# A nanobody on the helical face of a DUF222 protein

A glycine in the middle of a helix leaves a bare patch, where a binding partner can come right up to the backbone. One such glycine lies within the site studied here, on a DUF222 domain-containing protein from an Actinomycetota bacterium. The binder is a nanobody of 126 residues. All structures and outcomes below are computed predictions, untested by experiment.

Target sequence: MTHEHEHETNHEDALAPAYVALDEAEVALADLEARCCKPERSPRMKALADTLADVRSGLGRVDDDHDAADQVYESLGDAGSQIGWLQVGCCAENRLPLYHTLLENLTLTQRTVKKATGGGH

Starting nanobody: QVQLVESGGGPVEAGGSLRLSCAASGRTSSIISYAWFRQAPGKEREFLSVLNVPLGTISIADSVKGRFTMSRDPAKITVYLQMNGLKPEDTAVYYCAATRELSLGPLTSPSDYGDWGQGTQVTVSS

In silico complex, binder last:
């Protein structure tokens, strides 16, 4: 048996699937950005990327900030709405699987946070 | 918090048309789906239509397909249910519902929705 100080490890272990899913969502967004043929779409890409960064920052605060889980939950809803805006006028080839990958992984992130934190919402 | 307010109900003769509105207010930027349900006297709530915001899709229940259509204001704060060819069996309280939970499911169950309007009565006379 390893001799370690007992401390709060529950949220870190329970949140591992959320970090994995968020990584996959970020990869899908980067792939969409690389396929984008219209630079004027950059503000929508940036808005979603910023929201995902807010989610990642919030995940890191869940153990220390009683509001962080709710903030992450809400930010994931914002990201879902931003996916809808990002699709308007999108010219990327084979984009639909990437949008579905985004939504799937954000859904998994949100469910994981809800499960790990006792259902903030 | 999200608040939903339905309007546009009322009496109408069979064969007529109504357009229901659902105005959303509060923290609407995180709404993922809007849906219309109805409840006739003594019946369970019946799914009518859903707008999935992330996917940009609208689904309509088979029972009203061809007569009802759902749409959204481009400003994203109001959704509509256009009802044509109304029949006495369409008499019900019509509800707008919304959720902020992401889902890949069909979102056709009342339990999928945490935010509900007060309902608006539609009464179709023969």
């Amino acid at each position: 048996m390893t001799h370690e100080h007992e401390h709060e490890t529950n949220h870190e272990d329970a949140l591992a699937p959320a970090y994995v899913a968020l990584d996959e969502a970020e990869v899908a967004l980067a792939d969409l950005e690389a396929r984008c043929c219209k630079p004027e779409r950059s503000p929508r890409m940036k808005a979603l990327a910023d929201t995902l960064a807010d989610v990642r920052s919030g995940l890191g605060r869940v153990d220390d900030d009683h509001d962080a889980a709710d903030q992450v939950y809400e930010s994931l809803g914002d990201a879902g709405s931003q996916i809808g805006w990002l699709q308007v006028g999108c010219c990327a080839e084979n984009r639909l699987p990437l949008y579905h990958t985004l939504l799937e992984n954000l859904t998994l992130t949100q469910r994981t946070v809800k499960k790990a934190t006792g259902g903030g919402h | 918090q999200v608040q939903l307010v339905e309007s546009g109900g009322g009496p109408v003769e069979a064969g007529g048309s109504l357009r229901l509105s659902c105005a959303a207010s509060g923290r609407t930027s995180s709404i993922i789906s809007y849906a219309w349900f109805r409840q006739a006297p003594g019946k369970e709530r019946e799914f009518l239509s859903v707008l999935n915001v992330p996917l940009g899709t609208i689904s309509i229940a088979d029972s009203v397909k061809g007569r009802f259509t759902m749409s959204r204001d481009p400003a994203k704060i109001t959704v509509y249910l256009q009802m044509n060819g109304l029949k006495p069996e369409d008499t019900a309280v019509y509800y707008c519902a919304a959720t902020r939970e992401l889902s890949l499911g069909p979102l056709t169950s009342p339990s999928d929705y945490g935010d509900w309007g007060q309902g608006t009565q539609v009464t179709v006379s023969s």

Numbering runs sequentially along each chain and follows no antibody scheme. The glycine is target Gly80, and the nanobody initially covers it with Ile32 of CDR1 and Pro54 of CDR2, the first two of its three binding loops. CDR1 also reaches target Glu74, Gly77 and Ser81, while CDR3 lies across target Leu76 and a second helical stretch, from Leu103 to Gln110.

## The polar side of the site, from Glu74 to Ser81

Versus the starting design, the S29W mutant is probably the weaker binder. Ser29 in CDR1 makes a backbone hydrogen bond to target Ser81, and with tryptophan in its place the nanobody has no reliable modelled position. The indole ring may be too large for a loop lying so near the helix. Serine stays.

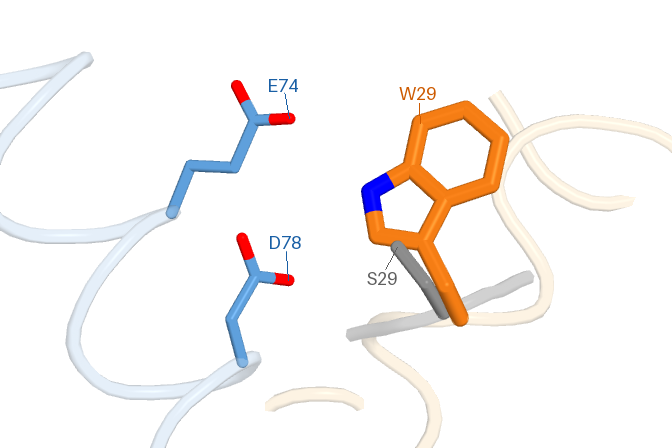
S29W near target Glu74 and Asp78, with the old side chain in gray, the new one in orange and target residues in blue. Throughout, dashed lines are the polar contacts of just the one model drawn; the description keeps to bonds found in a majority of the models.

R100K in CDR3: likely a better binder than the starting design. Arg100 only grazes target Gly77, Gln110 and His121, whereas lysine rests against target Glu74 and forms a salt bridge with it. Binder Ser30 also gains hydrogen bonds to target Glu74 and Asp78. The benefit could come from the charge pair, or from CDR1 settling once the arginine is gone. The mutation is carried forward.

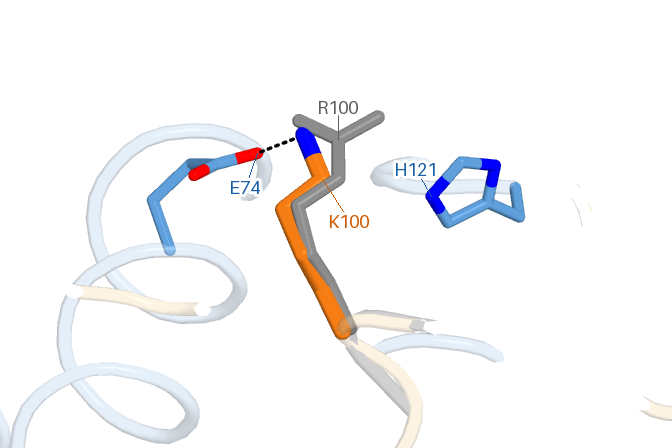
R100K with target Glu74 and His121.

## The surface around target Leu103

The nanobody bearing L104M is predicted to hold the target better than the best design so far. At this CDR3 position, leucine and methionine both lie against target Leu103 and Glu104, so the contacts do not explain the gain. An unbranched, flexible side chain may simply follow the surface more closely. Met104 is kept.

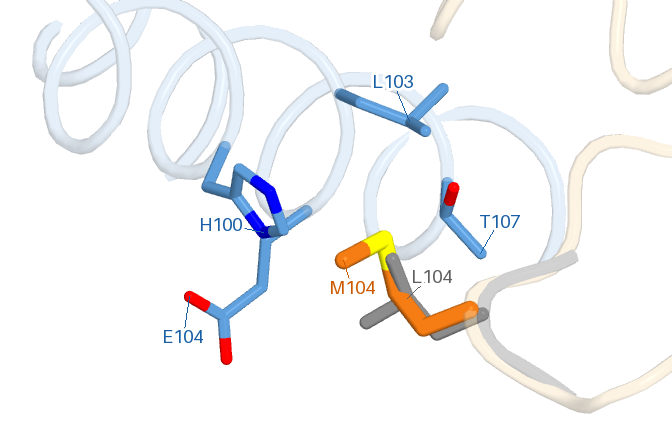
L104M among target His100, Leu103, Glu104 and Thr107.

Compared with the best design so far, the mutant combining L55Q and G105R is probably the stronger binder. Gln55 in CDR2 touches target Leu103 as the leucine does, while offering a polar tip that is more at home in water. Position 105 in CDR3 has no lasting target contact as either glycine or arginine. Elsewhere, binder Met104 now reaches target His100, and binder Glu101 loses its salt bridge to target Lys114. Neither mutation can be credited alone, and both go forward.

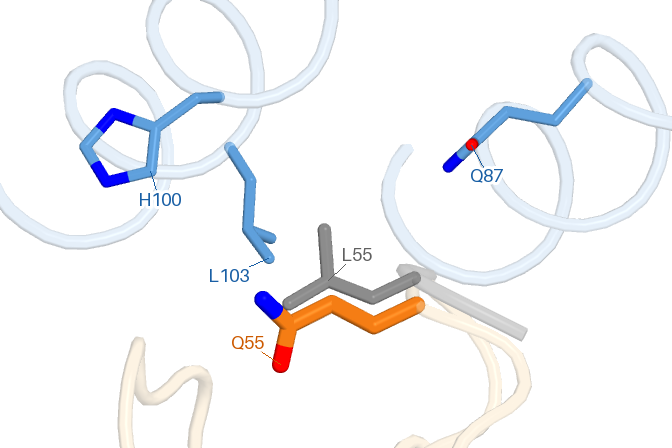
L55Q beside target Gln87, His100 and Leu103.

## The hydrophobic patch and the neighbouring CDR1 contacts

S30D with L102F: likely a poorer binder than the best design so far. Leu102 in CDR3 nestles among target Leu76, Leu106, Thr107 and Gln110, with a backbone hydrogen bond to Gln110. Phenylalanine keeps these contacts and extends to target Gly80. In CDR1, Asp30 loses the serine's hydrogen bond to target Glu74 and its contact with Asp78, as might be expected of an acid placed among acids.

Binder Ile32 also leaves the target glycines and binder Lys100 loses its salt bridge, although binder Glu101 regains its own. Charge repulsion, the bulk of the ring or both could be responsible, and neither mutation is kept.

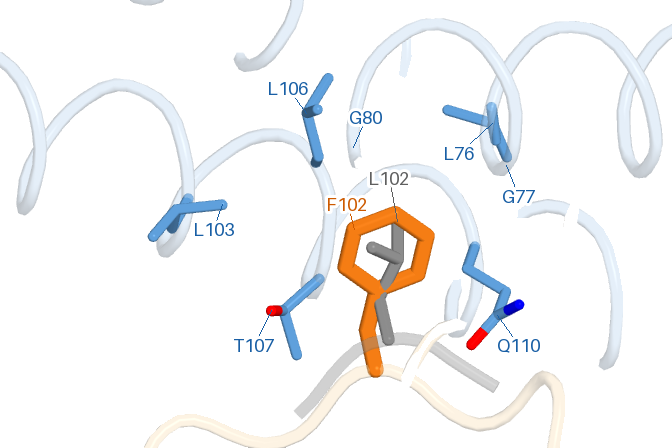
L102F with target Leu76, Gly80, Leu106, Thr107 and Gln110.

The nanobody carrying S29H, I31T and L102S is expected to bind far worse than the best design so far. No dependable complex emerges. The mutations replace Ser29, which by now also hydrogen-bonds to target Asp78, its CDR1 neighbour Ile31, which only brushes target Ser81, and the well-packed Leu102. A small polar serine would leave the target's leucines poorly covered, though its effect is not isolated here.

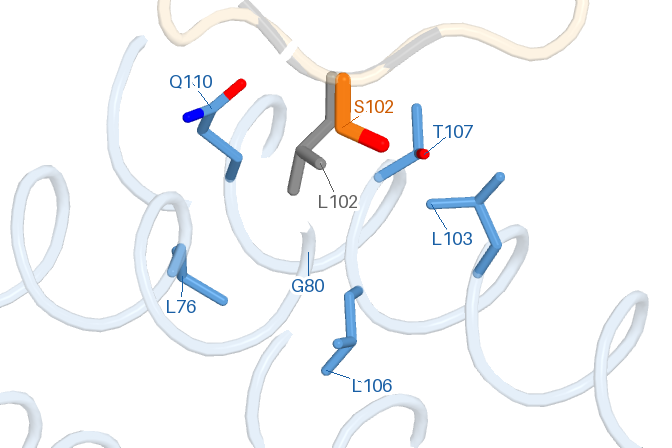
L102S, laid onto the earlier design's pose, with target Leu76, Leu106, Thr107 and Gln110.

Against the best design so far, the L102I mutant is probably a much weaker binder. Isoleucine meets the same target residues and keeps the backbone hydrogen bond to Gln110, and binder Ser30 even adds packing against target Glu74. The contacts therefore leave this large loss unexplained. Isoleucine branches one carbon nearer the backbone than leucine, so a reasonable inference is that this patch is sensitive to shape as well as hydrophobicity.

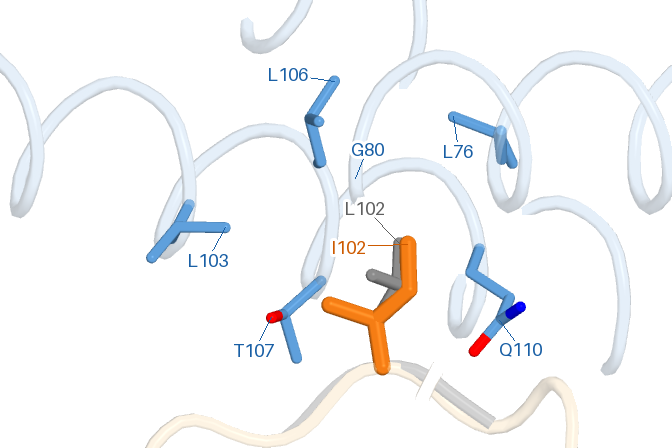
L102I among target Leu76, Leu106, Thr107 and Gln110.

S29R, I31R and S103T together: likely a far poorer binder than the best design so far. The mutant cannot be placed on the target with any certainty. Binder Ile31 makes only slight contact beforehand, as does Ser103 in CDR3, which skims target Leu103 and Thr107. Arginines might seem suited to the acidic surface beside binder Ser29, but two long side chains may crowd the loop.

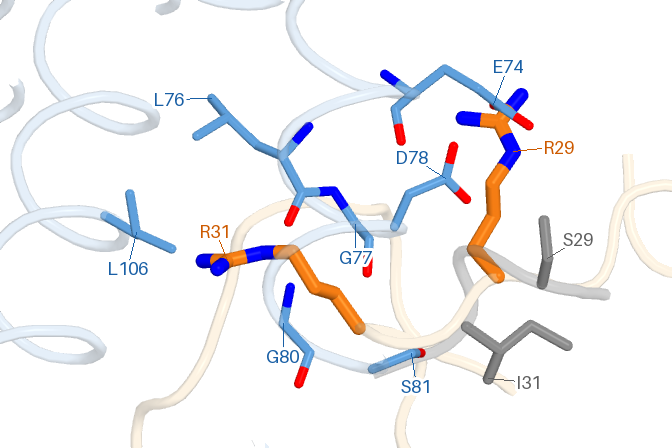
S29R and I31R, laid onto the earlier design's pose, near target Glu74, Gly77, Asp78 and Ser81.

With L102V, the nanobody is predicted to stick less well than the best design so far. Valine retains the leucine's partners, but binder Lys100 loses a backbone hydrogen bond to target Gln110, while the salt bridge from binder Glu101 to target Lys114 returns. Valine branches at the same carbon as isoleucine, and its result, though less severe, also suggests a preference for leucine's shape. Leu102 stays.

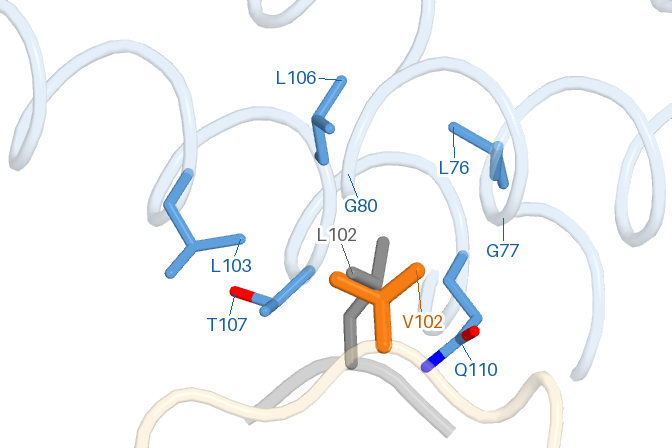
L102V with target Leu76, Leu106, Thr107 and Gln110.

## The rim near target Tyr73 and Asp78

Relative to the best design so far, the S29R single mutant is probably the weaker binder. Serine hydrogen-bonds to target Asp78 and Ser81, whereas arginine makes only glancing contact with these residues and Gly77. No salt bridge to Asp78 forms. An opposite charge nearby is evidently not enough, perhaps because the side chain is too long for the gap.

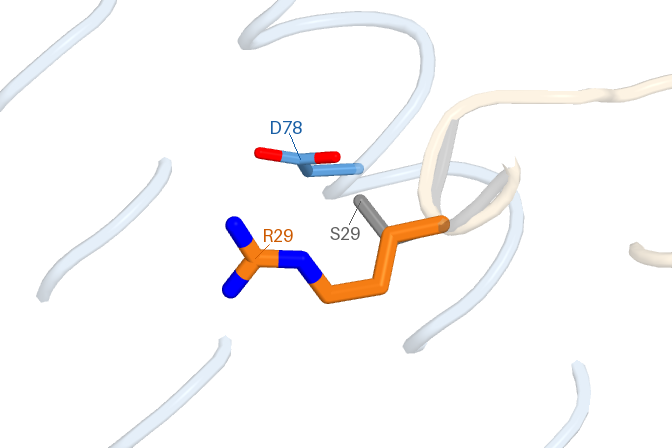
S29R beside target Asp78.

E101Y in CDR3: likely a poorer binder than the best design so far. Glu101 hardly meets target Gln110, while tyrosine lies against both Gln110 and Tyr73, and binder Met104 gains contact with target Thr107. However, binder Lys100 loses its backbone hydrogen bond to Gln110, and binder Leu102 no longer packs against that residue. The ring appears to win its contacts at the expense of more useful ones next door, and Glu101 remains.

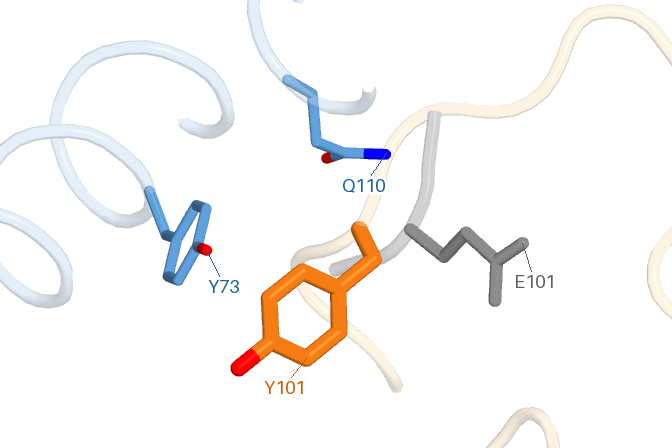
E101Y with target Tyr73 and Gln110.

The nanobody bearing S30N and I31R is expected to hold the target far less well than the best design so far. Its bound position is unresolved. Binder Ser30 fits against target Gly77 and Asp78 and hydrogen-bonds to Glu74, in a space where asparagine may be too large. Arginine at binder position 31 could also disturb the loop, and the two effects cannot be separated.

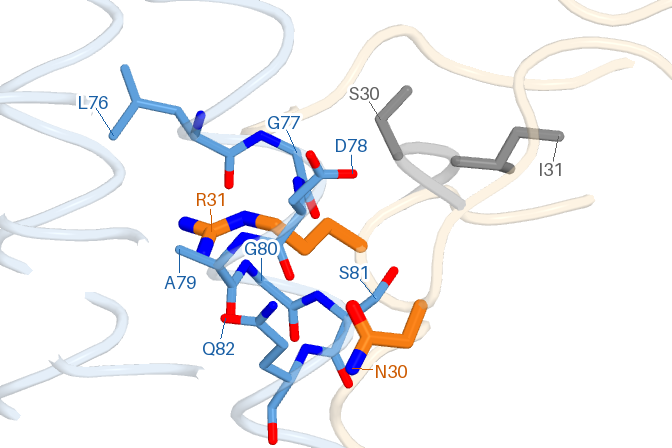
S30N and I31R, laid onto the earlier design's pose, along the target stretch from Leu76 to Gln82.

## Across the two helices

Versus the best design so far, the mutant with Q55L, K100R and M104L is probably the weaker binder. All three mutations restore starting residues. Binder Arg100 keeps the backbone hydrogen bond to target Gln110 but lacks the salt bridge to Glu74, and binder Ser30 loses its hydrogen bond to that glutamate. Contact with target His100 passes from binder position 104 to Leu55, and binder Pro54 picks up target Ile83. The result agrees with the earlier gains at these positions, and the reversions are dropped.

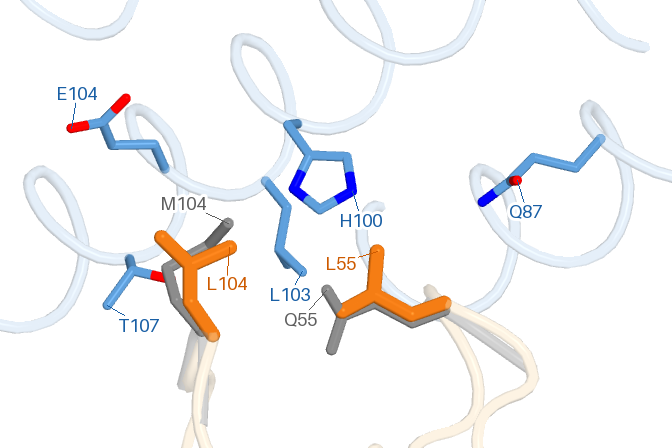
M104L and Q55L with target Gln87, His100, Leu103, Glu104 and Thr107.

K100R, L102M and M104K in CDR3: likely a much poorer binder than the best design so far. The prediction gives no trustworthy arrangement of the chains. This mutant changes the partner of target Glu74, the leucine in the hydrophobic patch and the methionine over target Leu103 all at once. Lysine could in principle pair with target Glu104, but it would also bring a charge close to a nonpolar surface.

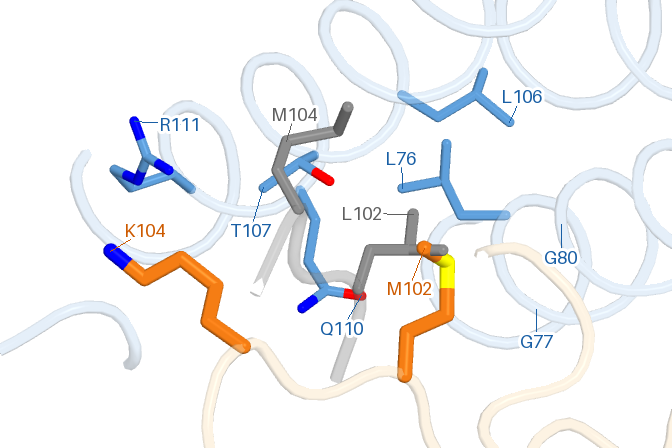
L102M and M104K with target Leu76, Leu106, Thr107, Gln110 and Arg111.

Carrying P54K and K100E, the nanobody is predicted to bind far worse than the best design so far. Again no definite complex forms. Pro54 in CDR2 normally covers target Gly80 and Leu103 and makes a backbone hydrogen bond to Gln87. A long, charged lysine seems a poor substitute for that compact ring, and glutamate at binder position 100 would face the like charge of target Glu74. Either could account for the loss.

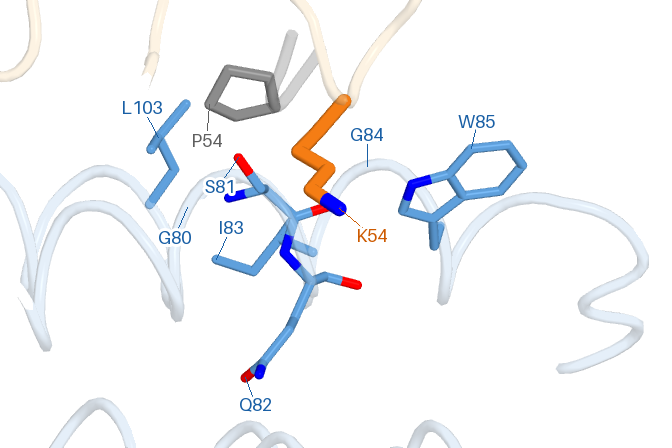
P54K, laid onto the earlier design's pose, near target Gly80, Ile83, Gly84 and Leu103.

Next to the best design so far, the mutant with P54D, L102Y and S103N is probably far weaker at binding. It too has no well-defined position on the target. Aspartate would put a charge where the proline covers target Gly80 and Leu103, and tyrosine would push a large ring with a hydroxyl toward target Leu76 and Leu106. These seem likelier causes than the change at lightly engaged binder Ser103, but none is tested alone.

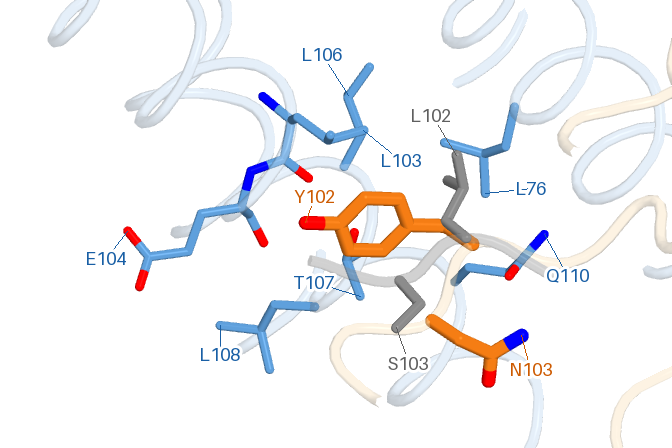
L102Y and S103N, laid onto the earlier design's pose, with target Leu76, Leu103, Leu106, Thr107 and Gln110.

## Along the helix bearing Gly77 and Gly80

I32A, T99S and K100Y together: likely a better binder than the best design so far. Ala32 in CDR1 gives up the isoleucine's contacts with target Gly77 and Gly80, and position 99 in CDR3 has no persistent partner before or after. Binder Tyr100 keeps the backbone hydrogen bond to target Gln110, but target Glu74 loses both the lysine's salt bridge and a hydrogen bond from binder Ser30.

These losses do not explain an improvement. Smaller residues at 32 and 99 might make room for the tyrosine within the nanobody, but that is conjecture. All three mutations are carried forward, and in this setting position 100 needs no positive charge.

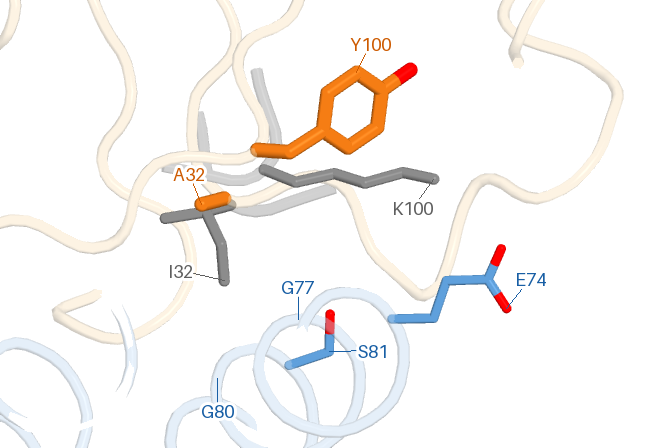
K100Y and I32A with target Glu74, Gly77, Gly80 and Ser81.

The nanobody bearing S29P is predicted to stick about as well as the best design so far. Proline gives up the serine's hydrogen bonds to target Asp78 and Ser81 and makes no stable contact of its own, while binder Leu102 trades target Leu76 for Leu103. Those hydrogen bonds thus appear dispensable here, which suggests that bulk is the trouble with tryptophan and arginine at position 29. With nothing gained, serine stays.

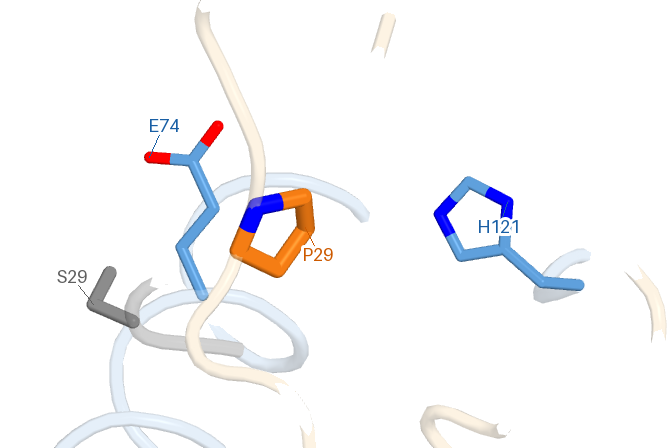
S29P, with the old binder laid onto the new pose, and target Glu74 and His121.

## The interface as a whole

The best design overall differs from the start by I32A, L55Q, T99S, R100Y, L104M and G105R, and is predicted to bind far better, with a confidently modelled interface.

Final nanobody: QVQLVESGGGPVEAGGSLRLSCAASGRTSSIASYAWFRQAPGKEREFLSVLNVPQGTISIADSVKGRFTMSRDPAKITVYLQMNGLKPEDTAVYYCAASYELSMRPLTSPSDYGDWGQGTQVTVSS

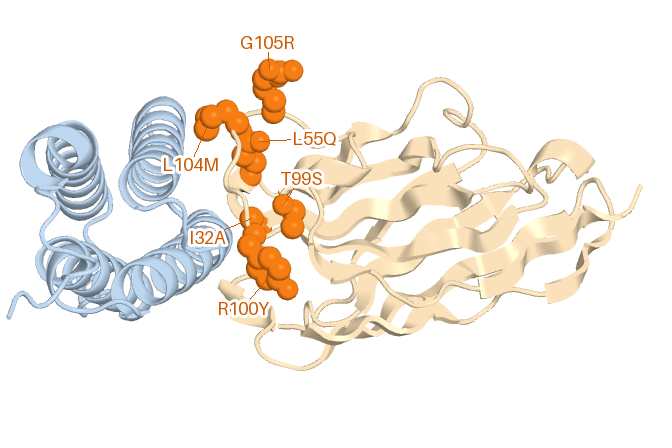
The whole final complex, with the target in pale blue, the binder in pale orange and the side chains that differ from the start as orange spheres.

The predictions favor a binder with a closely fitted hydrophobic centre. Leucine suits binder position 102, among target Leu76, Leu106, Thr107 and Gln110, where even isoleucine and valine fall short. Methionine is preferred to leucine at binder position 104, over target His100, Leu103 and Glu104. Binder Pro54 and Gln55 complete the cover of target Leu103, although neither is tested alone. Backbone hydrogen bonds tie binder positions 100 and 102 to target Gln110, and position 54 to target Gln87.

On the polar side, the predictions favor compact residues: serine or proline at binder position 29 and, on less direct evidence, serine at 30. Binder Arg27, which is never varied, supplies the salt bridges to target Glu74 and Asp78. Binder position 100 does well with lysine, and better with tyrosine when Ala32 and Ser99 accompany it. The changes to avoid are bulky residues at 29, reshaping Leu102, and additions such as Tyr101 that disturb the contacts with target Gln110. Charged residues at binder positions 30, 31, 54 and 104 also deserve caution, though they appear only in combination with other mutations.